Point mutations in a minibinder against ribonucleotide reductase stimulatory protein

The target is ribonucleotide reductase stimulatory protein, or possibly one domain of it.

Target sequence: MQLVYFSGTGVTKRIAWRFDGRSLKEYDGGEYVLLFPSYGAPGQGLIPQPVQRFLEKHSGNLRAVAGVGNVTFGPDFCRGAEQVARHYNVPLLAAIDVHAQRHELDKIKRFLEGEKVESILPGA

Starting sequence of the 90-residue binder: SEEELFKEDLKDLINFIEFSIKFGEKMKKKENPKFYKKFIKKMKKYYKKAKKVKKEGKDLEEKVIYLERKVEEIAYFFGLFQELYEYYDF

Computed backbone of the complex, before any changes:
């Protein structure tokens, strides 16, 4: 299974390239995990517009999502990725800080390799 | 390699900062110039720091992560992430 990403400052791309991830522009069809920067707050839009437009066209092949955020934002950390996971009824694999931890990366790897990975959302 | 991933990340960060400054200069001429002057000033501070890290090429992982936090804080607290995402060609 492939990883598809959107990146702004480069953090998300750095993480995605560990898994041979493709950008939104490079997606050519097939089942995928979505990784994107999830820094939004209420009133500013929780999901990057390019990601929202991509999901409007390609949600049928979405299988899981992971968010990249900045823990210094407190409760806003990865809220956009949570919203995507709930809206499309897919697991949220990880909420990854700018300084990504090995255990978070391992969850993405396991899912891409075909393992079942528990959603980090309550009630999943 | 880890070093290569962080070199690419730094290149992307510099491009994002350059775009953010250009965006701020454009918006400053249209509306709310005091707001965008502050945004630009903060981004220029980290632009200079990022270019110094690129030139020195030392402790990339630690320094790139630090710079990304600061640049993201600026974009977040100014409420400009959505505008930057819409117009920056990634």
């Amino acid at each position: 299974m492939q990883l598809v990403y959107f990146s702004g400052t480069g953090v998300t791309k750095r993480i995605a390239w560990r898994f041979d991830g493709r950008s939104l522009k490079e997606y050519d069809g097939g089942e995928y995990v979505l990784l994107f920067p999830s820094y939004g707050a209420p009133g500013q839009g929780l999901i990057p517009q390019p990601v929202q437009r991509f999901l409007e066209k390609h949600s049928g092949n979405l299988r899981a999502v992971a968010g990249v955020g900045n823990v210094t934002f407190g409760p806003d950390f990865c809220r956009g990725a949570e919203q995507v996971a709930r809206h499309y009824n897919v697991p949220l694999l990880a909420a990854i800080d700018v300084h990504a931890q090995r255990h978070e990366l391992d969850k993405i790897k396991r899912f891409l390799e075909g393992e079942k990975v528990e959603s980090i959302l309550p009630g999943a | 390699s880890e070093e290569e991933l962080f070199k690419e990340d730094l290149k992307d960060l510099i491009n994002f900062i350059e775009f953010s400054i250009k965006f701020g200069e454009k918006m400053k001429k249209k509306e709310n110039p005091k707001f965008y002057k502050k945004f630009i000033k903060k981004m220029k501070k980290y632009y200079k720091k990022a270019k110094k890290v690129k030139k020195e090429g030392k402790d990339l992982e630690e320094k790139v992560i630090y710079l990304e936090r600061k640049v993201e804080e600026i974009a977040y607290f100014f409420g400009l992430f959505q505008e930057l995402y819409e117009y920056y060609d990634f």

Every structure described here, and every gain, loss or lack of change in binding, is computed rather than measured.

Round 1 introduces F6N in helix 1 of the binder, where F6 rests against R14 on a target helix. The variant's predicted affinity is far lower than that of the starting design, which remains the running best. N6 finds no stable partner, and neighboring binder residues lose contact with target G10, W17 and R18. The ring probably covers the arginine and steadies the helix in a way that a short amide cannot.

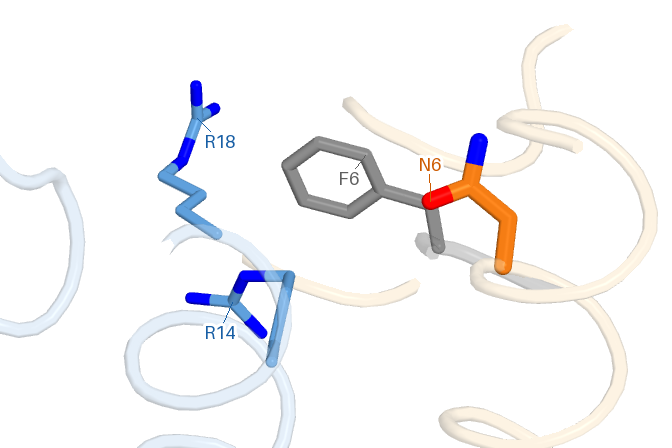
Binder mutation F6N beside target R14 and R18, with the old side chain gray, the new one orange and target residues blue, as in all close-ups. In every panel, a dashed line is a polar contact in that particular model; only those that persist from model to model count as bonds in the text.

Round 2 tests Y85Q in binder helix 4, where the tyrosine lies against target F6, P37 and P48. The Y85Q variant is predicted to bind worse and is set aside. Q85 keeps the contact with target F6 but leaves the prolines. A polar amide is likely a poor match for this nonpolar patch.

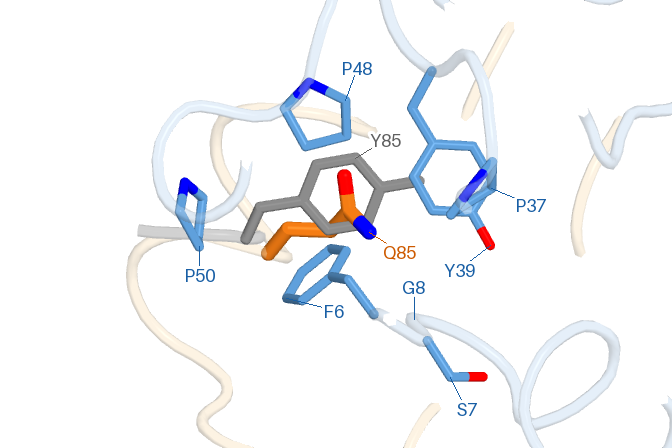
Binder mutation Y85Q with target F6, P37, P48 and nearby residues.

Round 3 makes D12E in helix 1. Binder D12 touches target G10 and K13 and forms a salt bridge with the lysine. The predicted consequence is weakened binding, so D12 stays. E12 preserves the salt bridge but loses the close fit against both residues, suggesting that side-chain length matters here as well as charge.

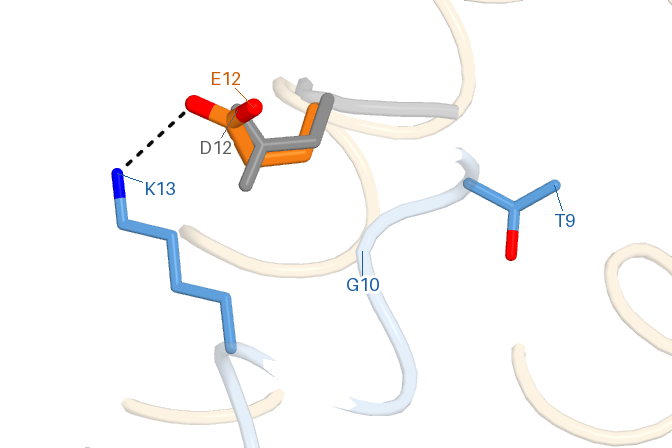
Binder mutation D12E with target T9, G10 and K13.

Round 4 examines F81K in helix 4, where binder F81 sits against Y39 in a target loop. With lysine introduced, predicted affinity falls sharply, and the mutation is dropped. K81 still reaches Y39, but binder E72 loses its hydrogen bond to target N70, and binder D12 fits less closely against target G10 and K13. Exchanging a ring for a flexible, charged chain may unsettle the interface well beyond this position.

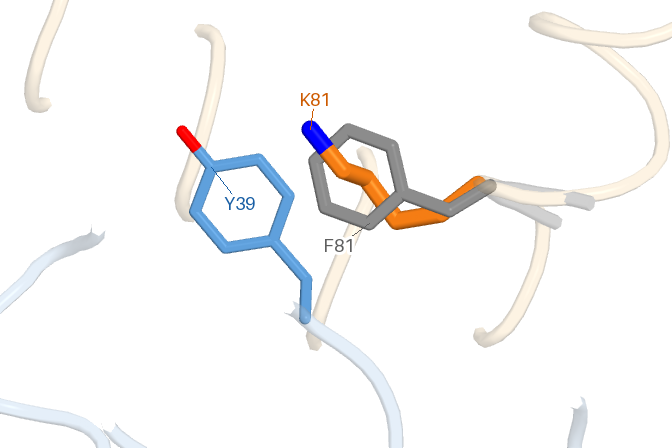
Binder mutation F81K with target Y39.

Round 5 tries Q82M in helix 4. Binder Q82 hydrogen-bonds to the target backbone at G45, I47 and Q49. Modelled binding holds steady, and the running best is unchanged. M82 gives up those bonds and lies against target G45 and P48, while binder Y76 gains contact with target A41. Nonpolar contact apparently makes up for the lost polar interactions.

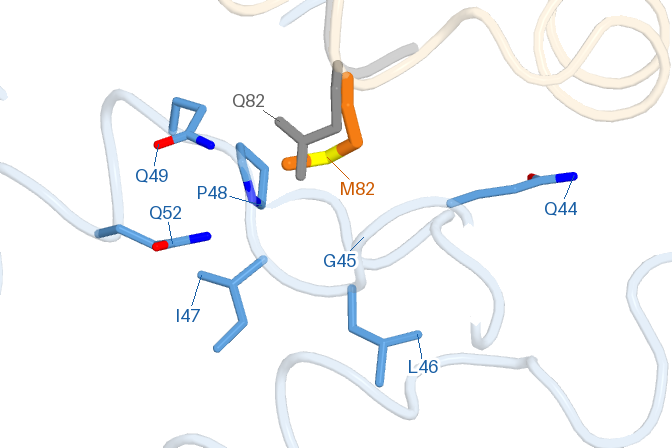
Binder mutation Q82M with target residues Q44 through Q49 and Q52.

Round 6 introduces R69Q in helix 3. Binder R69 forms a salt bridge with target D97, hydrogen-bonds to N70 and touches V98. Predicted affinity is lower than for the running best, so the arginine remains. Q69 retains only the V98 contact. The shorter, neutral side chain leaves N70 and D97 unengaged, which plausibly accounts for the loss.

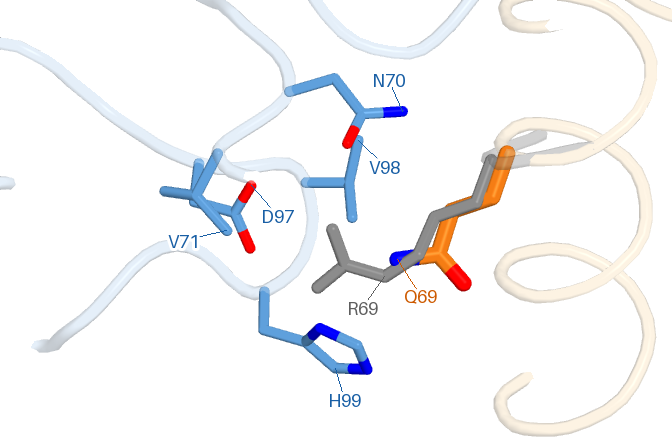
Binder mutation R69Q with target N70, V71, D97, V98 and H99.

Round 7 tests D89S in the binder's C-terminal loop, where D89 forms a salt bridge with target K25. This variant is expected to bind worse and is not kept. S89 only grazes target F6 and K25, and the adjacent binder F90 loses contact with target F6. The charge pair probably helps hold the tail in place.

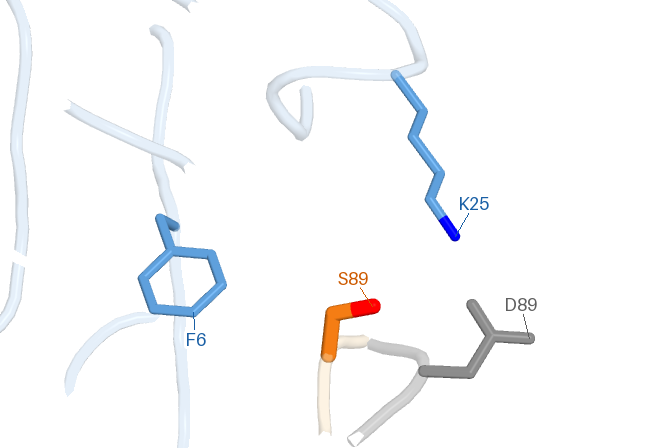
Binder mutation D89S with target F6 and K25.

Round 8 makes D9Y in helix 1. Binder D9 contacts target G10 and R14, forming a salt bridge with the arginine. The computed effect is weaker binding, and the mutation is discarded. Y9 leans on R14 without the salt bridge or the G10 contact, and binder E2 and L5 lose their interactions with target R18. The bulky ring may push this end of the helix out of position.

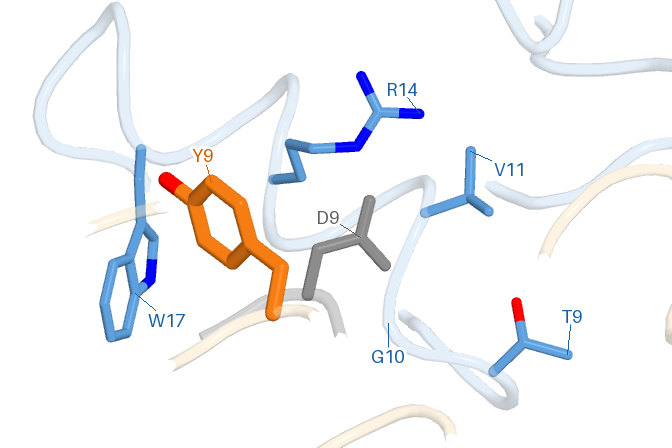
Binder mutation D9Y with target G10, R14 and nearby residues.

Round 9 tries D9S, replacing the same aspartate that lies against target G10 and pairs with R14. With serine introduced, predicted affinity rises, and the variant becomes the running best. S9 hydrogen-bonds to R14, so a salt bridge is evidently not required here. Together with the tyrosine result, this suggests a tight site suited to a small polar group, particularly as binder E68 already offers R14 a negative charge.

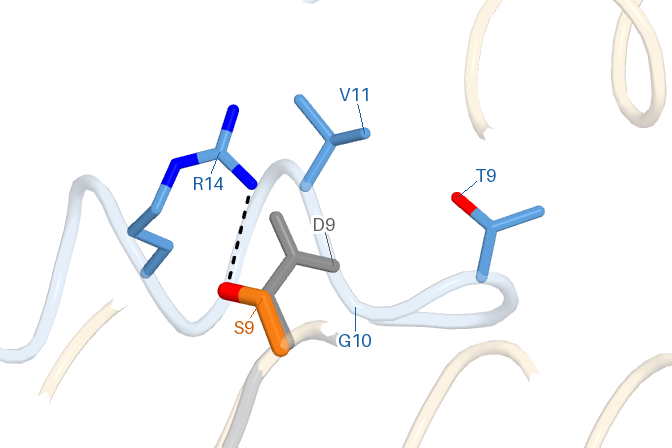
Binder mutation D9S with target T9, G10, V11 and R14.

Round 10 examines F16Q in helix 1 of the D9S design. Binder F16 covers G8 and T9 in a target loop. Predicted binding deteriorates greatly, so F16 is retained. Q16 touches T9 and hydrogen-bonds to the G8 backbone, but the backbone hydrogen bond between binder L13 and target T9 disappears, and binder D12 loosens against target G10 and K13. Glycine leaves the loop backbone exposed, and a flat, nonpolar ring probably seats on it better than an amide does.

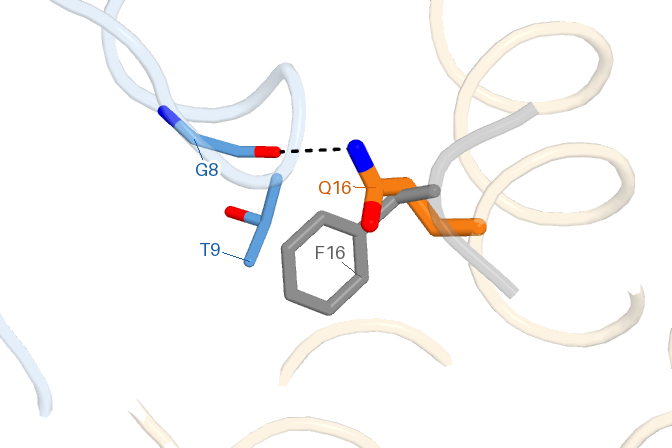
Binder mutation F16Q with target G8 and T9.

Round 11 introduces Y85L, replacing the binder tyrosine that meets target F6, P37 and P48. Predicted affinity is similar to that of the running best, and the mutation is not carried forward. L85 maintains contact with target F6 and P48. Since glutamine is unfavorable here and leucine is tolerated, hydrophobic character appears to matter more than the ring or its hydroxyl.

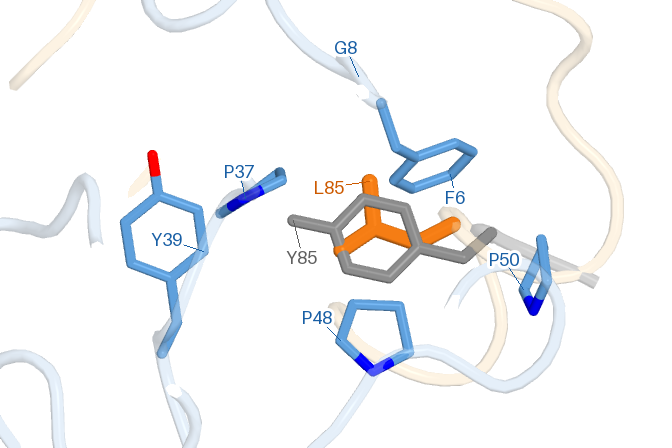
Binder mutation Y85L with target F6, P37, P48 and nearby residues.

Round 12 tests R69Y. In the running best, binder R69 hydrogen-bonds to target N70 and pairs with D97. The R69Y variant is predicted to bind better and takes over as the running best, with S9 retained. Y69 spreads across target N70, T72, D97 and V98 and hydrogen-bonds to D97, while binder F81 gains contact with target F73. The ring likely supplies a broader surface than arginine while still giving the aspartate a partner.

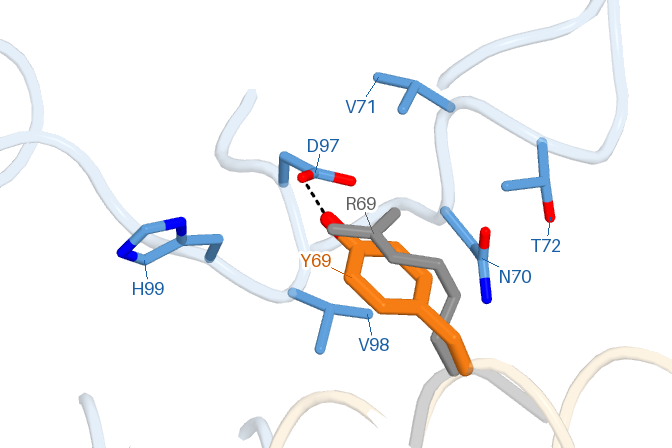
Binder mutation R69Y with target N70, T72, D97, V98 and nearby residues.

Round 13 makes F16H, again replacing the binder ring that covers target G8 and T9. The predicted consequence is weakened binding, so phenylalanine stays. Like glutamine, H16 touches T9 and hydrogen-bonds to the G8 backbone, and again the backbone bond from binder L13 to T9 is lost. The drop is less severe than with glutamine, perhaps because histidine keeps a flat ring, but neither polar residue matches phenylalanine.

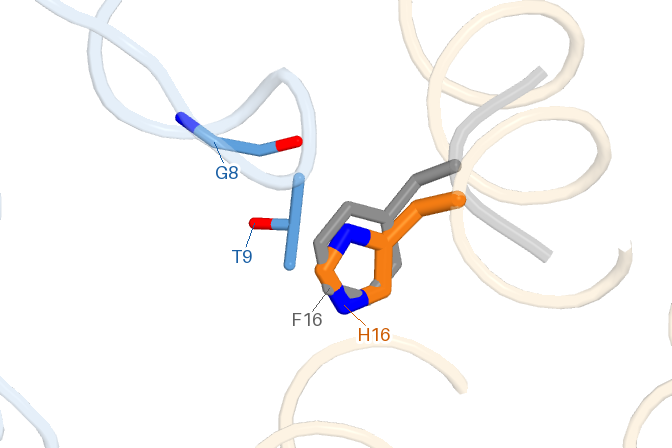
Binder mutation F16H with target G8 and T9.

Round 14 tries Y69E. Binder Y69 contacts target N70, T72, D97 and V98, with a hydrogen bond to D97. With glutamate introduced, modelled affinity falls, and Y69 is kept. E69 touches only V98, as glutamine does, and binder F81 loses target F73. The lost ring surface probably contributes, as may repulsion between the new carboxylate and D97.

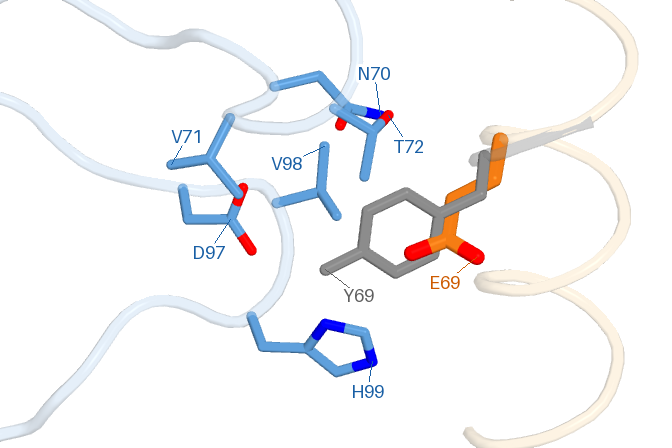
Binder mutation Y69E with target N70, T72, D97, V98 and nearby residues.

Round 15 examines E8Q in helix 1. In the running best, binder E8 lies against target K13 and W17 and forms a salt bridge with K13. Predicted binding improves, and E8Q joins D9S and R69Y in the new running best. Q8 keeps only the W17 contact, and binder Q82 gains contact with target P48. These contacts do not readily explain the gain, although a neutral amide may be easier to accommodate beside tryptophan when binder D12 already pairs with K13.

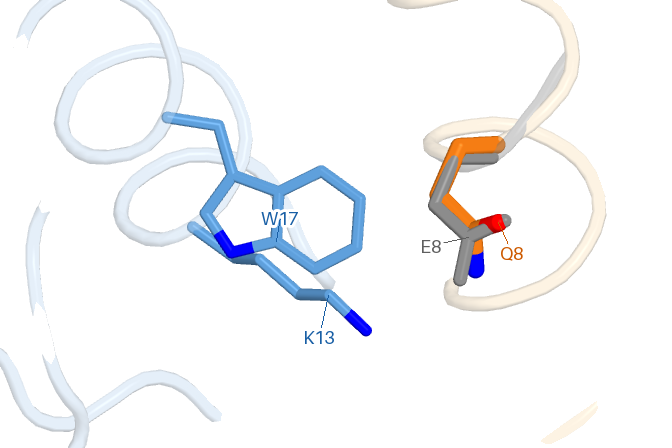
Binder mutation E8Q with target K13 and W17.

Round 16 introduces E72Q in helix 3. Binder E72 hydrogen-bonds to target T9, Y39 and N70 and fits closely against T9 and Y39. The variant's predicted affinity is lower, so E72 remains. Q72 has the same hydrogen-bond partners but sits less snugly against T9, and binder L13 loses its backbone bond to that residue. A carboxylate may accept these hydrogen bonds more strongly than an amide does.

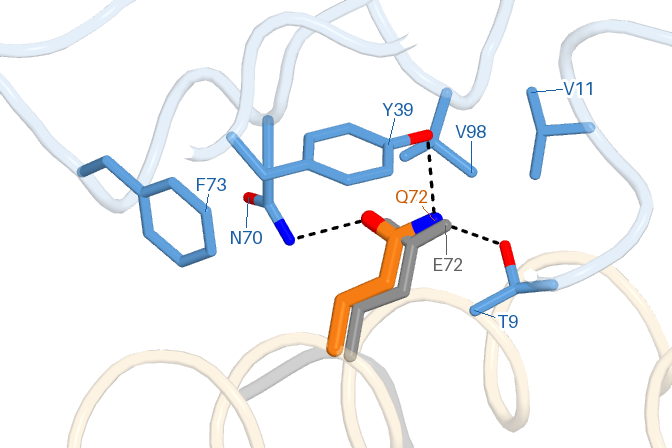
Binder mutation E72Q with target T9, Y39, N70 and nearby residues.

The best design overall carries E8Q, D9S and R69Y. It is predicted to bind far better than the starting design, and its interface is modelled with confidence.

Final sequence: SEEELFKQSLKDLINFIEFSIKFGEKMKKKENPKFYKKFIKKMKKYYKKAKKVKKEGKDLEEKVIYLEYKVEEIAYFFGLFQELYEYYDF

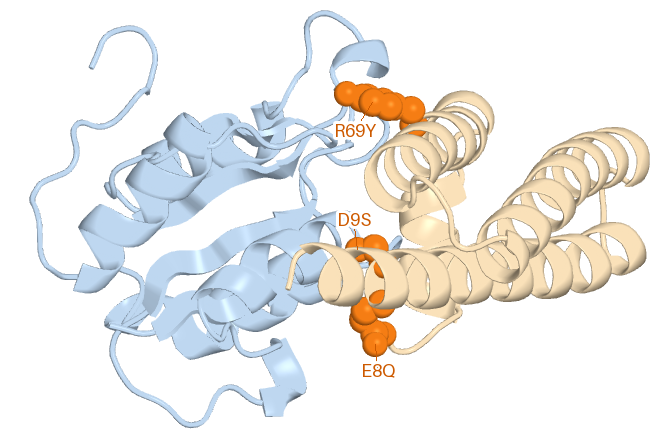
The whole final complex, with the target pale blue, the binder pale orange and side chains that differ from the start shown as orange spheres.

The predictions favor a binder that presents rings to this target at several places: F6 against target R14, F16 over target G8 and T9, F81 against target Y39 and F73, and Y69 across target N70, T72, D97 and V98. Binder position 85 calls for a hydrophobic side chain facing target F6 and P48, with tyrosine and leucine about equal. Position 82 accepts either glutamine, which bonds to the target backbone, or methionine, which lies against it.

Among polar residues, the predictions favor binder D12 at target K13, D89 at target K25, and E72 among target T9, Y39 and N70. Not every salt bridge is worth keeping, however, since a small serine at binder position 9 and a neutral glutamine at position 8 are both preferred to the original acids. The changes to avoid, on these predictions, are polar or charged replacements for the rings at binder positions 6, 16 and 81, which include the largest losses, along with a bulky ring at 9, a longer acid at 12, glutamine or glutamate at 69, glutamine at 85, and removal of the charge at 72 or 89.